# Tuning an antibody Fv against a bacterial DUF5053 protein

The starting design was an antibody Fv that sat across a basic stretch of helix and loop on its target, a bacterial DUF5053 domain-containing protein. All structures and binding outcomes here were predicted by computation, and none came from an assay.

Target sequence: MRTLKDDLLKMDTLHGEELDAHLIKMKALYIKPEEKEAIRKHLDAELNAIENRVDSLDKSITIREQMNEIIDLIPISYIAKNYFGKSRAWLYQRINGYRVRGRVYTLNDKEIETFNKALKDISNKIGSLSVS

Starting Fv: VH: QVQLQQSGAELVRPGTSVKISCKASGYNFAKGTMGWVKQRPGHGLEWIGDIRIQYGYLNYNEKFKGKATLTADTSSSTAYMQLSSLTSEDSAVYFCATEHNDEEYWGQGTTLTVSS VL: DIQMTQSSSSFSVSLGDRTTITCKASEDIDDYLAWFQQKPGNAPRLLISGDFTRQTGVPSRFSGSGSGKDYTLSITSLQTEDVATYYCQQYDDYPYTFGGGTKLEIK

Predicted starting complex, target first:
């Protein structure tokens, strides 16, 4: 049985011409106002995701992307306070490369050096730990 | 096309709570961030906090922690700010604001009067 | 918290003249500065942000400049509709903070 939920989920796996064709079929099939609204909200979410990817390409590679899955191991609040004298949010915005008012938050070259120094210091501290 | 419509003026007693709404239209509310600003005569503008709607991630100005509670309802595209333990210092105009495609949009303001 | 200081709370300017409004931050905010215009009874209107970019519909007589801690809003060829209060806001670090405002009046 074909449902709107299933077609929205399939939409997430498609791109290019396949996505366009799927959307045309969905617009013909789902004519009720609540169905059109659900499609519109889903498309808006997709477009915002694309916009976020494009904004990320306005700089080389975000610090978040370079760190990949180990970012969750990094004590962001500790680094922000002790190496930068800033809030957690200040550093997090720059790690994630958030775009606000037409400008992407970034770390400059000196701040990148500070961040890398913090990572090395923390790595040394963690690597010297042993529990019994 | 982006519009933020705030709830109407409120006259309330000290010690009570109030919930101000901000209904959004014309953009993807769930992906957005909603900020809140306080304005008292003679005190200018104060940033209260914001909420990243999709994840429920909150940032508060420490001055308003415990005073303001930010929430959102994606099904109604409405953001809320609840103010608790109201005093005369909470009497102000409150604005919601958001950004969409590098443009900033503000609600019309909600006047709160706390009076005995 | 980063304090934003607008040294003049108000001043009067003649029509057609150039004027500047200054804003000083308590620390380097790396050009994360916005300028707002507010007329009585209205919400603030964002004029300039993000590397001193004018928002859509903002006349070219408005421009921003500065760096580090010191920032200015310039208004050339002043018009009657420019009568308002102007606020700077830093958005470098939380909490975001506003200057105290500068009220611009016509002589």
């Amino acid at each position: 049985m074909r449902t709107l939920k299933d077609d929205l989920l399939k939409m997430d796996t498609l791109h290019g011409e396949e996505l366009d064709a799927h959307l045309i079929k969905m617009k013909a099939l789902y004519i009720k106002p609540e169905e059109k609204e659900a499609i519109r909200k889903h498309l808006d979410a997709e477009l915002n995701a694309i916009e976020n990817r494009v904004d990320s390409l306005d700089k080389s590679i975000t610090i978040r992307e370079q760190m990949n899955e180990i970012i969750d191991l990094i004590p962001i609040s500790y680094i922000a306070k002790n190496y930068f004298g800033k809030s957690r949010a200040w550093l997090y915005q720059r790690i994630n490369g958030y775009r606000v008012r037409g400008r992407v938050y970034t770390l400059n070259d000196k701040e990148i050096e500070t961040f890398n120094k913090a990572l090395k210091d923390i790595s040394n501290k963690i690597g010297s730990l042993s529990v019994s | 096309q982006v519009q933020l419509q705030q709830s109407g003026a409120e006259l309330v007693r000290p010690g009570t709570s109030v919930k101000i709404s901000c209904k959004a239209s014309g953009y993807n509310f769930a992906k957005g961030t909603m900020g809140w600003v306080k304005q008292r005569p003679g005190h200018g503008l104060e940033w209260i906090g914001d909420i990243r709607i999709q994840y429920g991630y909150l940032n508060y100005n420490e001055k308003f922690k415990g005073k303001a509670t930010l929430t959102a309802d994606t099904s109604s595209s409405t953001a809320y700010m609840q103010l608790s333990s109201l005093t005369s210092e909470d009497s102000a105009v409150y604005f919601c604001a958001t950004e969409h495609n590098d443009e900033e949009y503000w609600g019309q303001g909600t006047t709160l009067t706390v009076s005995s | 918290d980063i304090q934003m200081t607008q040294s003049s709370s108000s001043f009067s300017v003649s029509l057609g003249d150039r004027t500047t409004i200054t804003c000083k931050a308590s620390e380097d905010i790396d050009d994360y500065l916005a300028w707002f215009q507010q007329k009585p009874g209205n919400a603030p209107r964002l004029l300039i942000s993000g590397d001193f970019t004018r928002q859509t519909g903002v006349p070219s007589r408005f421009s921003g400049s500065g760096s580090g801690k010191d920032y200015t809003l310039s208004i050339t060829s002043l018009q009657t509709e420019d009568v308002a209060t102007y606020y700077c806001q830093q958005y470098d670090d939380y909490p975001y903070t506003f200057g105290g405002g500068t009220k611009l009046e016509i002589k």

Numbering runs sequentially along each chain. Binder residues carry VH or VL, and the rest belong to the target.

Target R101 lay between the two chains, paired with VH E104 and surrounded by residues including VH E99, VL Q89 and VL Y91. VL Y32 rested against R103 and Y105. Acidic side chains met the other positive charges: VH D102 at R99, VL D30 and VL D51 at R103, VL E27 at K86, and VL D92 at K86 and R94.

## 1. VH E99→L and VL Y96→W

After VH E99→L and VL Y96→W, predicted affinity was on a par with the starting design. Leucine still lay against V100 and R101 but lost the hydrogen bond to the R101 backbone. Tryptophan exchanged hydrogen bonds to Q93 and Y105 for contact with V100. Nonpolar contact may have offset the lost bonds. Neither substitution was kept.

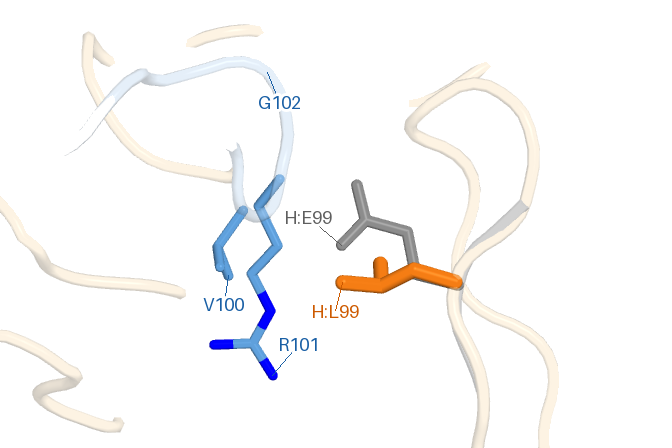
VH E99→L beside target V100, R101 and G102, with the old side chain gray, the new one orange and target residues blue. Each close-up shows one of several predicted models, with close polar atoms joined by dashes; the discussion ignores those that don't recur across predictions.

## 2. VH Y57→W

With VH Y57→W, modelled affinity stayed about where it was. Tyrosine had hydrogen-bonded to R88, whereas tryptophan only grazed Y92 and Y98, suggesting that the bond was worth little. Tyrosine stayed.

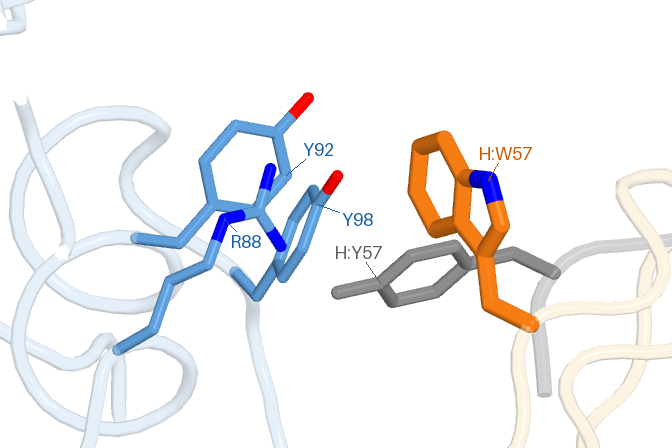
VH Y57→W with target R88, Y92 and Y98.

## 3. VH R52→W and VL Y96→R

For VH R52→W plus VL Y96→R, computed binding was higher, and this mutant became the current lead. Tryptophan kept the old arginine's contact with Y98 and also reached V100. VL R96 retained a hydrogen bond to Y105 but not Q93, while VH D102 gained one to the G102 backbone. An aromatic ring plausibly suited the Y98/V100 patch better than a positive charge, but neither substitution was tested alone.

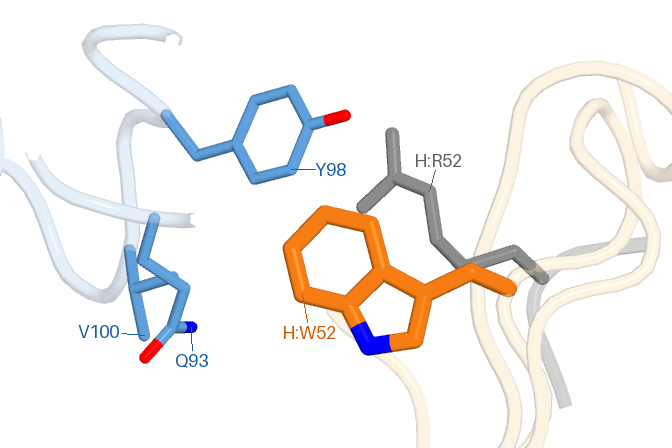
VH R52→W with target Q93, Y98 and V100.

## 4. VL Y94→S

When the binder took on VL Y94→S, the result was an improvement in predicted binding. Tyrosine had leaned on A89 and Q93, while serine hardly reached S87 and A89, and the backbone hydrogen bond from VL D31 to R103 disappeared. Those losses did not explain the gain. Serine joined the current lead.

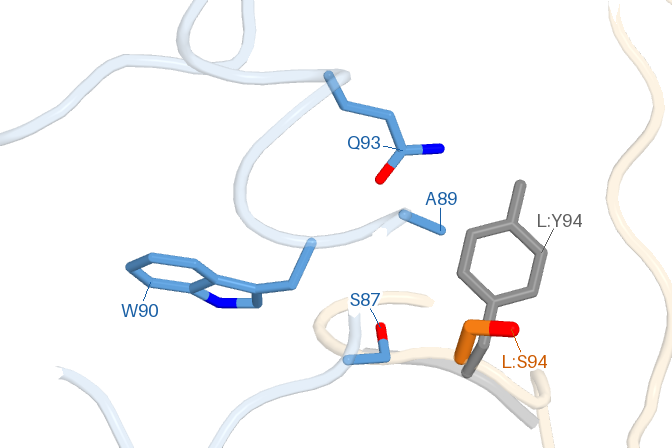
VL Y94→S with target S87, A89, W90 and Q93.

## 5. VL S94→L

Honestly, the VL S94→L mutant looked like a wash for predicted binding. Leucine firmed up serine's marginal contact with A89 to no benefit, so serine stayed. Since both did about equally well, the earlier gain may have come from removing tyrosine more than from anything special about serine.

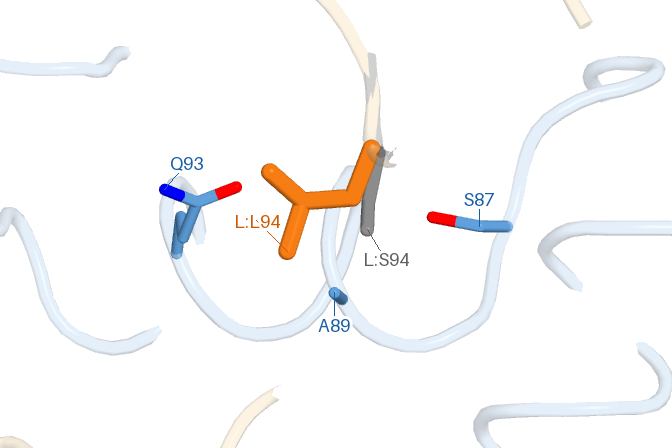
VL S94→L near target S87, A89 and Q93, with the old binder overlaid on the new pose.

## 6. VL G50→F and VL Y91→F

After VL G50→F and VL Y91→F, the binder showed a large loss in predicted affinity relative to the current lead. VL F91 preserved tyrosine's contacts with V100, R101 and Y105. VL G50 had only skimmed R101, whereas its replacement pressed against R103, which also gained a hydrogen bond from VL Y32.

The contacts gave no clear cause. Crowding where glycine had been, or the missing tyrosine hydroxyl, could have been responsible. Both substitutions were dropped.

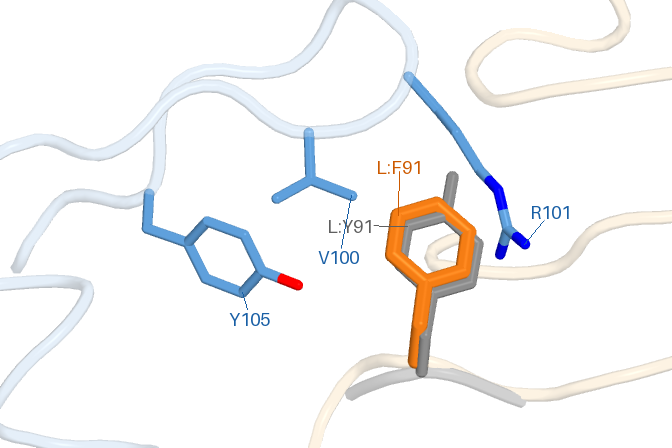
VL Y91→F near target V100, R101 and Y105, with the old binder overlaid on the new pose.

## 7. VH D102→M

With VH D102→M, computed affinity fell. Methionine still touched G102 but could not replace aspartate's salt bridge to R99. That charge pair probably mattered, and aspartate was retained.

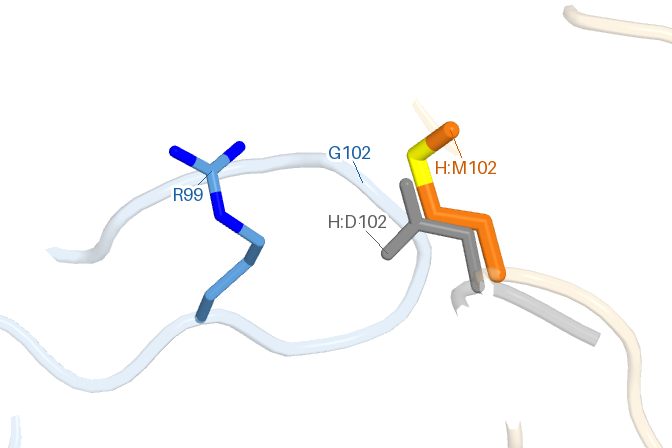
VH D102→M with target R99 and G102.

## 8. VL Y32→K

For VL Y32→K, predicted binding was lower, so tyrosine stayed. Lysine kept contact with Y105, lost the ring's contact with R103 and put a positive charge near R94. VL D51 came up against R103, but VL D30 lost its bonds to that arginine and VL L46 lost touch with R101. Both repulsion and the missing ring likely contributed.

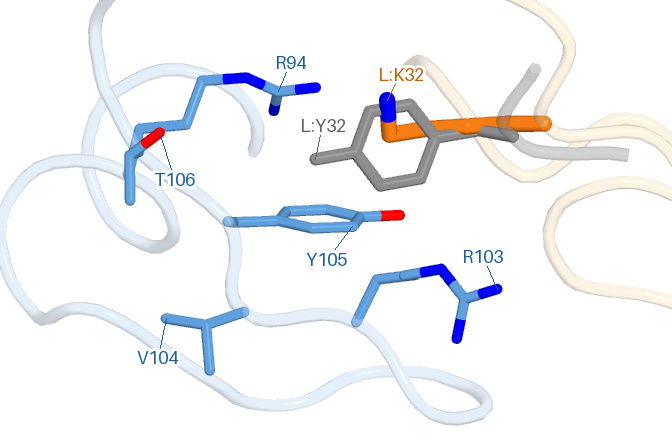
VL Y32→K with target R94, R103, V104 and Y105.

## 9. VL D51→H

Giving the binder VL D51→H produced no real change in modelled binding. In the current lead, this aspartate had only a glancing contact with R103. Histidine lay against that arginine and hydrogen-bonded to it, and VL D31 regained its backbone bond there. The added contacts brought no evident advantage, and histidine was not kept.

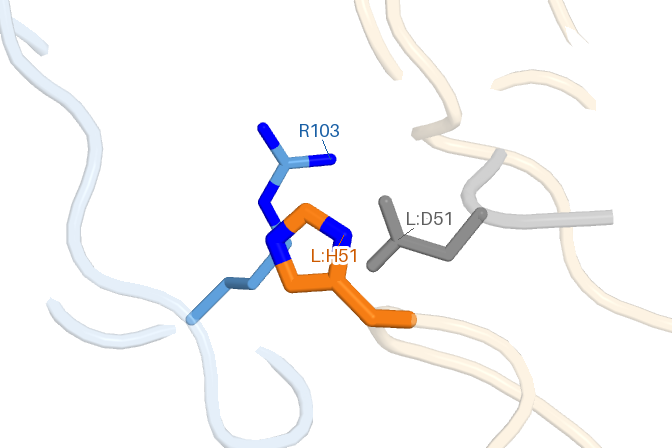
VL D51→H with target R103.

## 10. VL Y32→L and VL S49→T

Honestly, the mutant with VL Y32→L and VL S49→T looked like a big step backward in predicted binding. Leucine held on to R103 but lost Y105, while threonine touched R101 as serine had. The pose shifted, bringing VH Y57 against R64 and N96, and VH K65 near the like-charged R88. VH E99 lost V100, VL E27 its salt bridge to K86, and VL D30 its backbone bond to R103.

Losing the ring may have unseated the target loop, but the branched threonine in the framework could also have done it. Neither was carried forward.

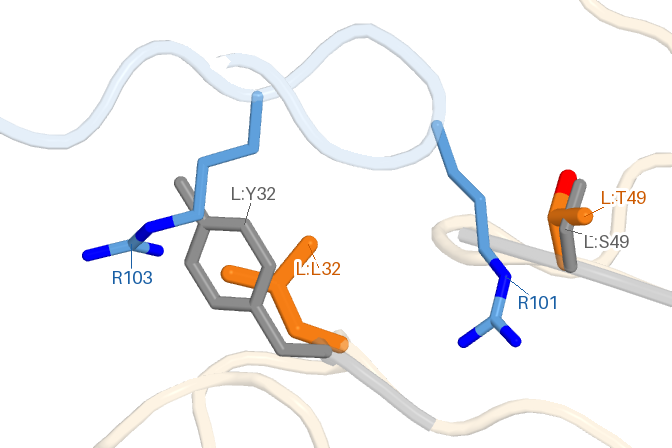
VL Y32→L and VL S49→T near target R101 and R103, with the old binder overlaid on the new pose.

## 11. VH E104→T

After VH E104→T, the binder lost predicted affinity relative to the current lead. The salt bridge to R101 became a hydrogen bond. VH E99 switched from that arginine's backbone to a salt bridge with it, VH D102 settled against it, and VL D31 bonded to R103 again. These adjustments apparently could not replace a well-placed carboxylate, so glutamate stayed.

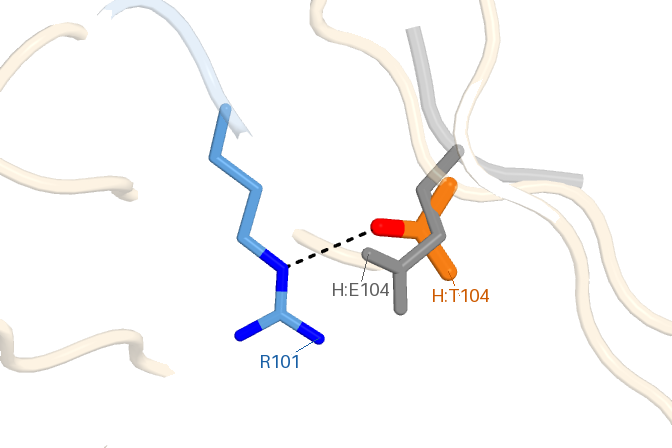
VH E104→T near target R101, with the old binder overlaid on the new pose.

## 12. VL Y91→D

With VL Y91→D, modelled affinity fell sharply, and the substitution was rejected. Aspartate kept the backbone hydrogen bond to Y105 and formed a salt bridge with R101, but gave up the ring's packing against V100 and R101. VH E99 also stopped packing against R101, although VL A34 and VL F36 gained contact with it.

The ring probably formed a wall of the arginine's pocket. Burying a carboxylate means stripping away its water, a cost the new salt bridge may not have repaid.

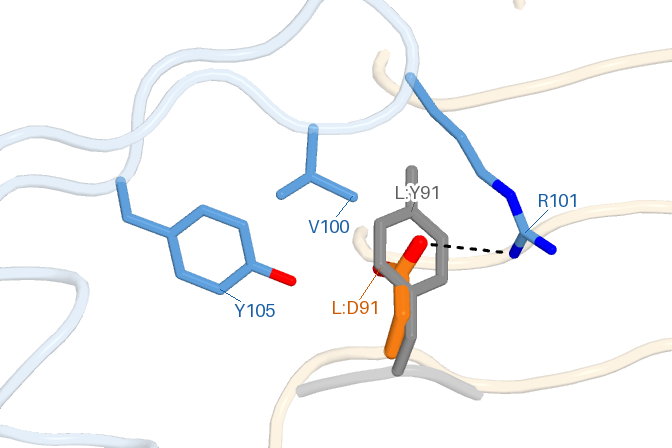
VL Y91→D near target V100, R101 and Y105, with the old binder overlaid on the new pose.

## 13. VL E27→Q

For VL E27→Q, computed binding was steady. The salt bridge to K86 dwindled to a faint contact. It seemed dispensable, perhaps because VL D92 also paired with that lysine. The current lead was unchanged.

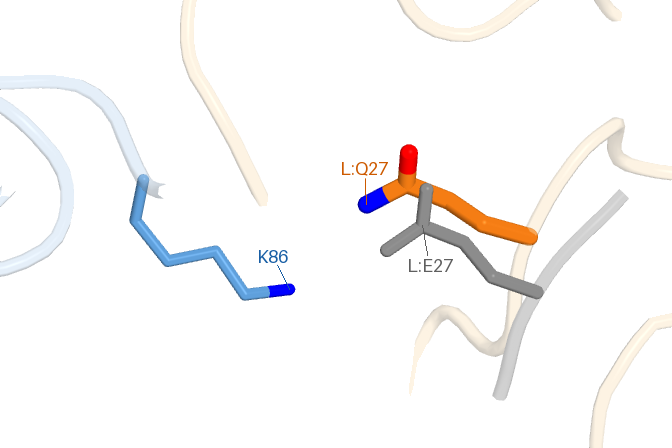
VL E27→Q with target K86.

## 14. VL Y32→W

When the binder took on VL Y32→W, predicted binding improved, and this mutant became the current lead. Tryptophan covered R103 and Y105 as tyrosine had, and added V104. Around it, VL D31 recovered its backbone bond to R103, VL D51 closed against R103, and VL S49 hydrogen-bonded to the R101 backbone. A broader aromatic face likely seated the loop better, consistent with the poorer mutants carrying lysine or leucine here.

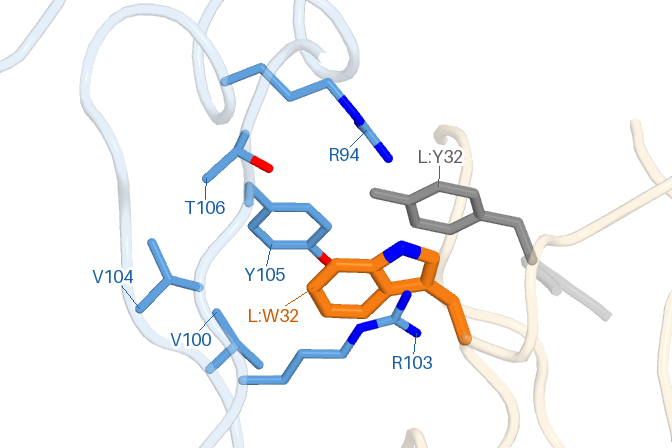
VL Y32→W with target residues including R103, V104 and Y105.

## 15. VH Y55→R

Honestly, VH Y55→R looked like a major setback for predicted binding. Tyrosine had made no lasting contact with the target. Arginine hydrogen-bonded to N96 but brought its charge close to R64, while VH W52 lost V100 and VL S49 lost its bond to R101. Repulsion probably disturbed the wider interface, and tyrosine stayed.

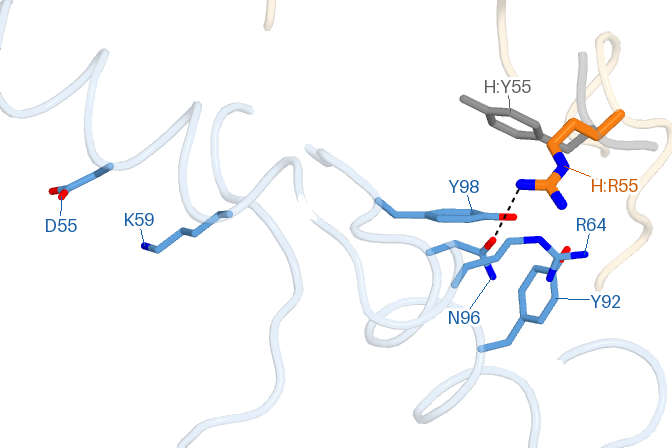
VH Y55→R with target residues including R64, N96 and Y98.

## 16. VH T33→S

After VH T33→S, modelled affinity roughly matched the current lead. Neither side chain consistently reached the target, so losing a methyl group presumably mattered little. Threonine was retained.

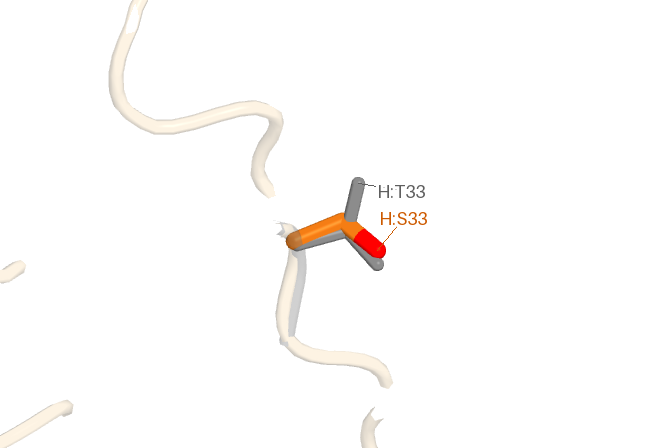
VH T33→S with the old binder overlaid on the new pose and no target residue close enough to draw.

## The best design and what the target favored

The best design was mutant 14, carrying VH R52→W, VL Y32→W, VL Y94→S and VL Y96→R. Its predicted binding was far better than the starting design's, and its interface was modelled with confidence.

Final Fv: VH: QVQLQQSGAELVRPGTSVKISCKASGYNFAKGTMGWVKQRPGHGLEWIGDIWIQYGYLNYNEKFKGKATLTADTSSSTAYMQLSSLTSEDSAVYFCATEHNDEEYWGQGTTLTVSS VL: DIQMTQSSSSFSVSLGDRTTITCKASEDIDDWLAWFQQKPGNAPRLLISGDFTRQTGVPSRFSGSGSGKDYTLSITSLQTEDVATYYCQQYDDSPRTFGGGTKLEIK

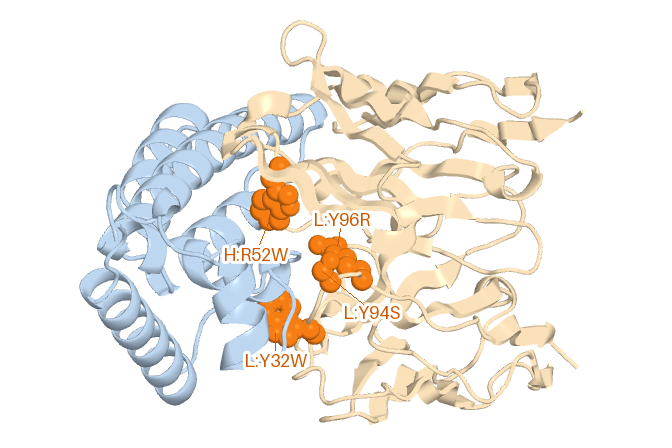
The final complex, with the target pale blue, the binder pale orange and side chains that differ from the start as orange spheres.

The predictions favored aromatic surfaces along the target loop from Y98 to Y105: VL W32 against R103, V104 and Y105, and VL Y91 against V100 and R101. VH W52 on Y98 and V100 fitted that theme, although its gain was shared with VL R96. That arginine ended up near the like-charged R101, so its own value remained uncertain.

They also favored acids in particular places, namely VH E104 for R101 and VH D102 for R99. VL D30, VL D92 and VL D93 made further polar contacts but were never varied, whereas the charges on VL E27 and VL D51 appeared expendable. At VL position 94, serine was preferred to tyrosine, and leucine did about as well as serine.

The changes to avoid, by these predictions, were new positive charges near target R64 or R94, loss of the acids at VH positions 102 and 104, and replacement of the rings at VL positions 32 and 91 with nonaromatic side chains, even where that bought a salt bridge. VL G50→F together with VL Y91→F was also strongly disfavored.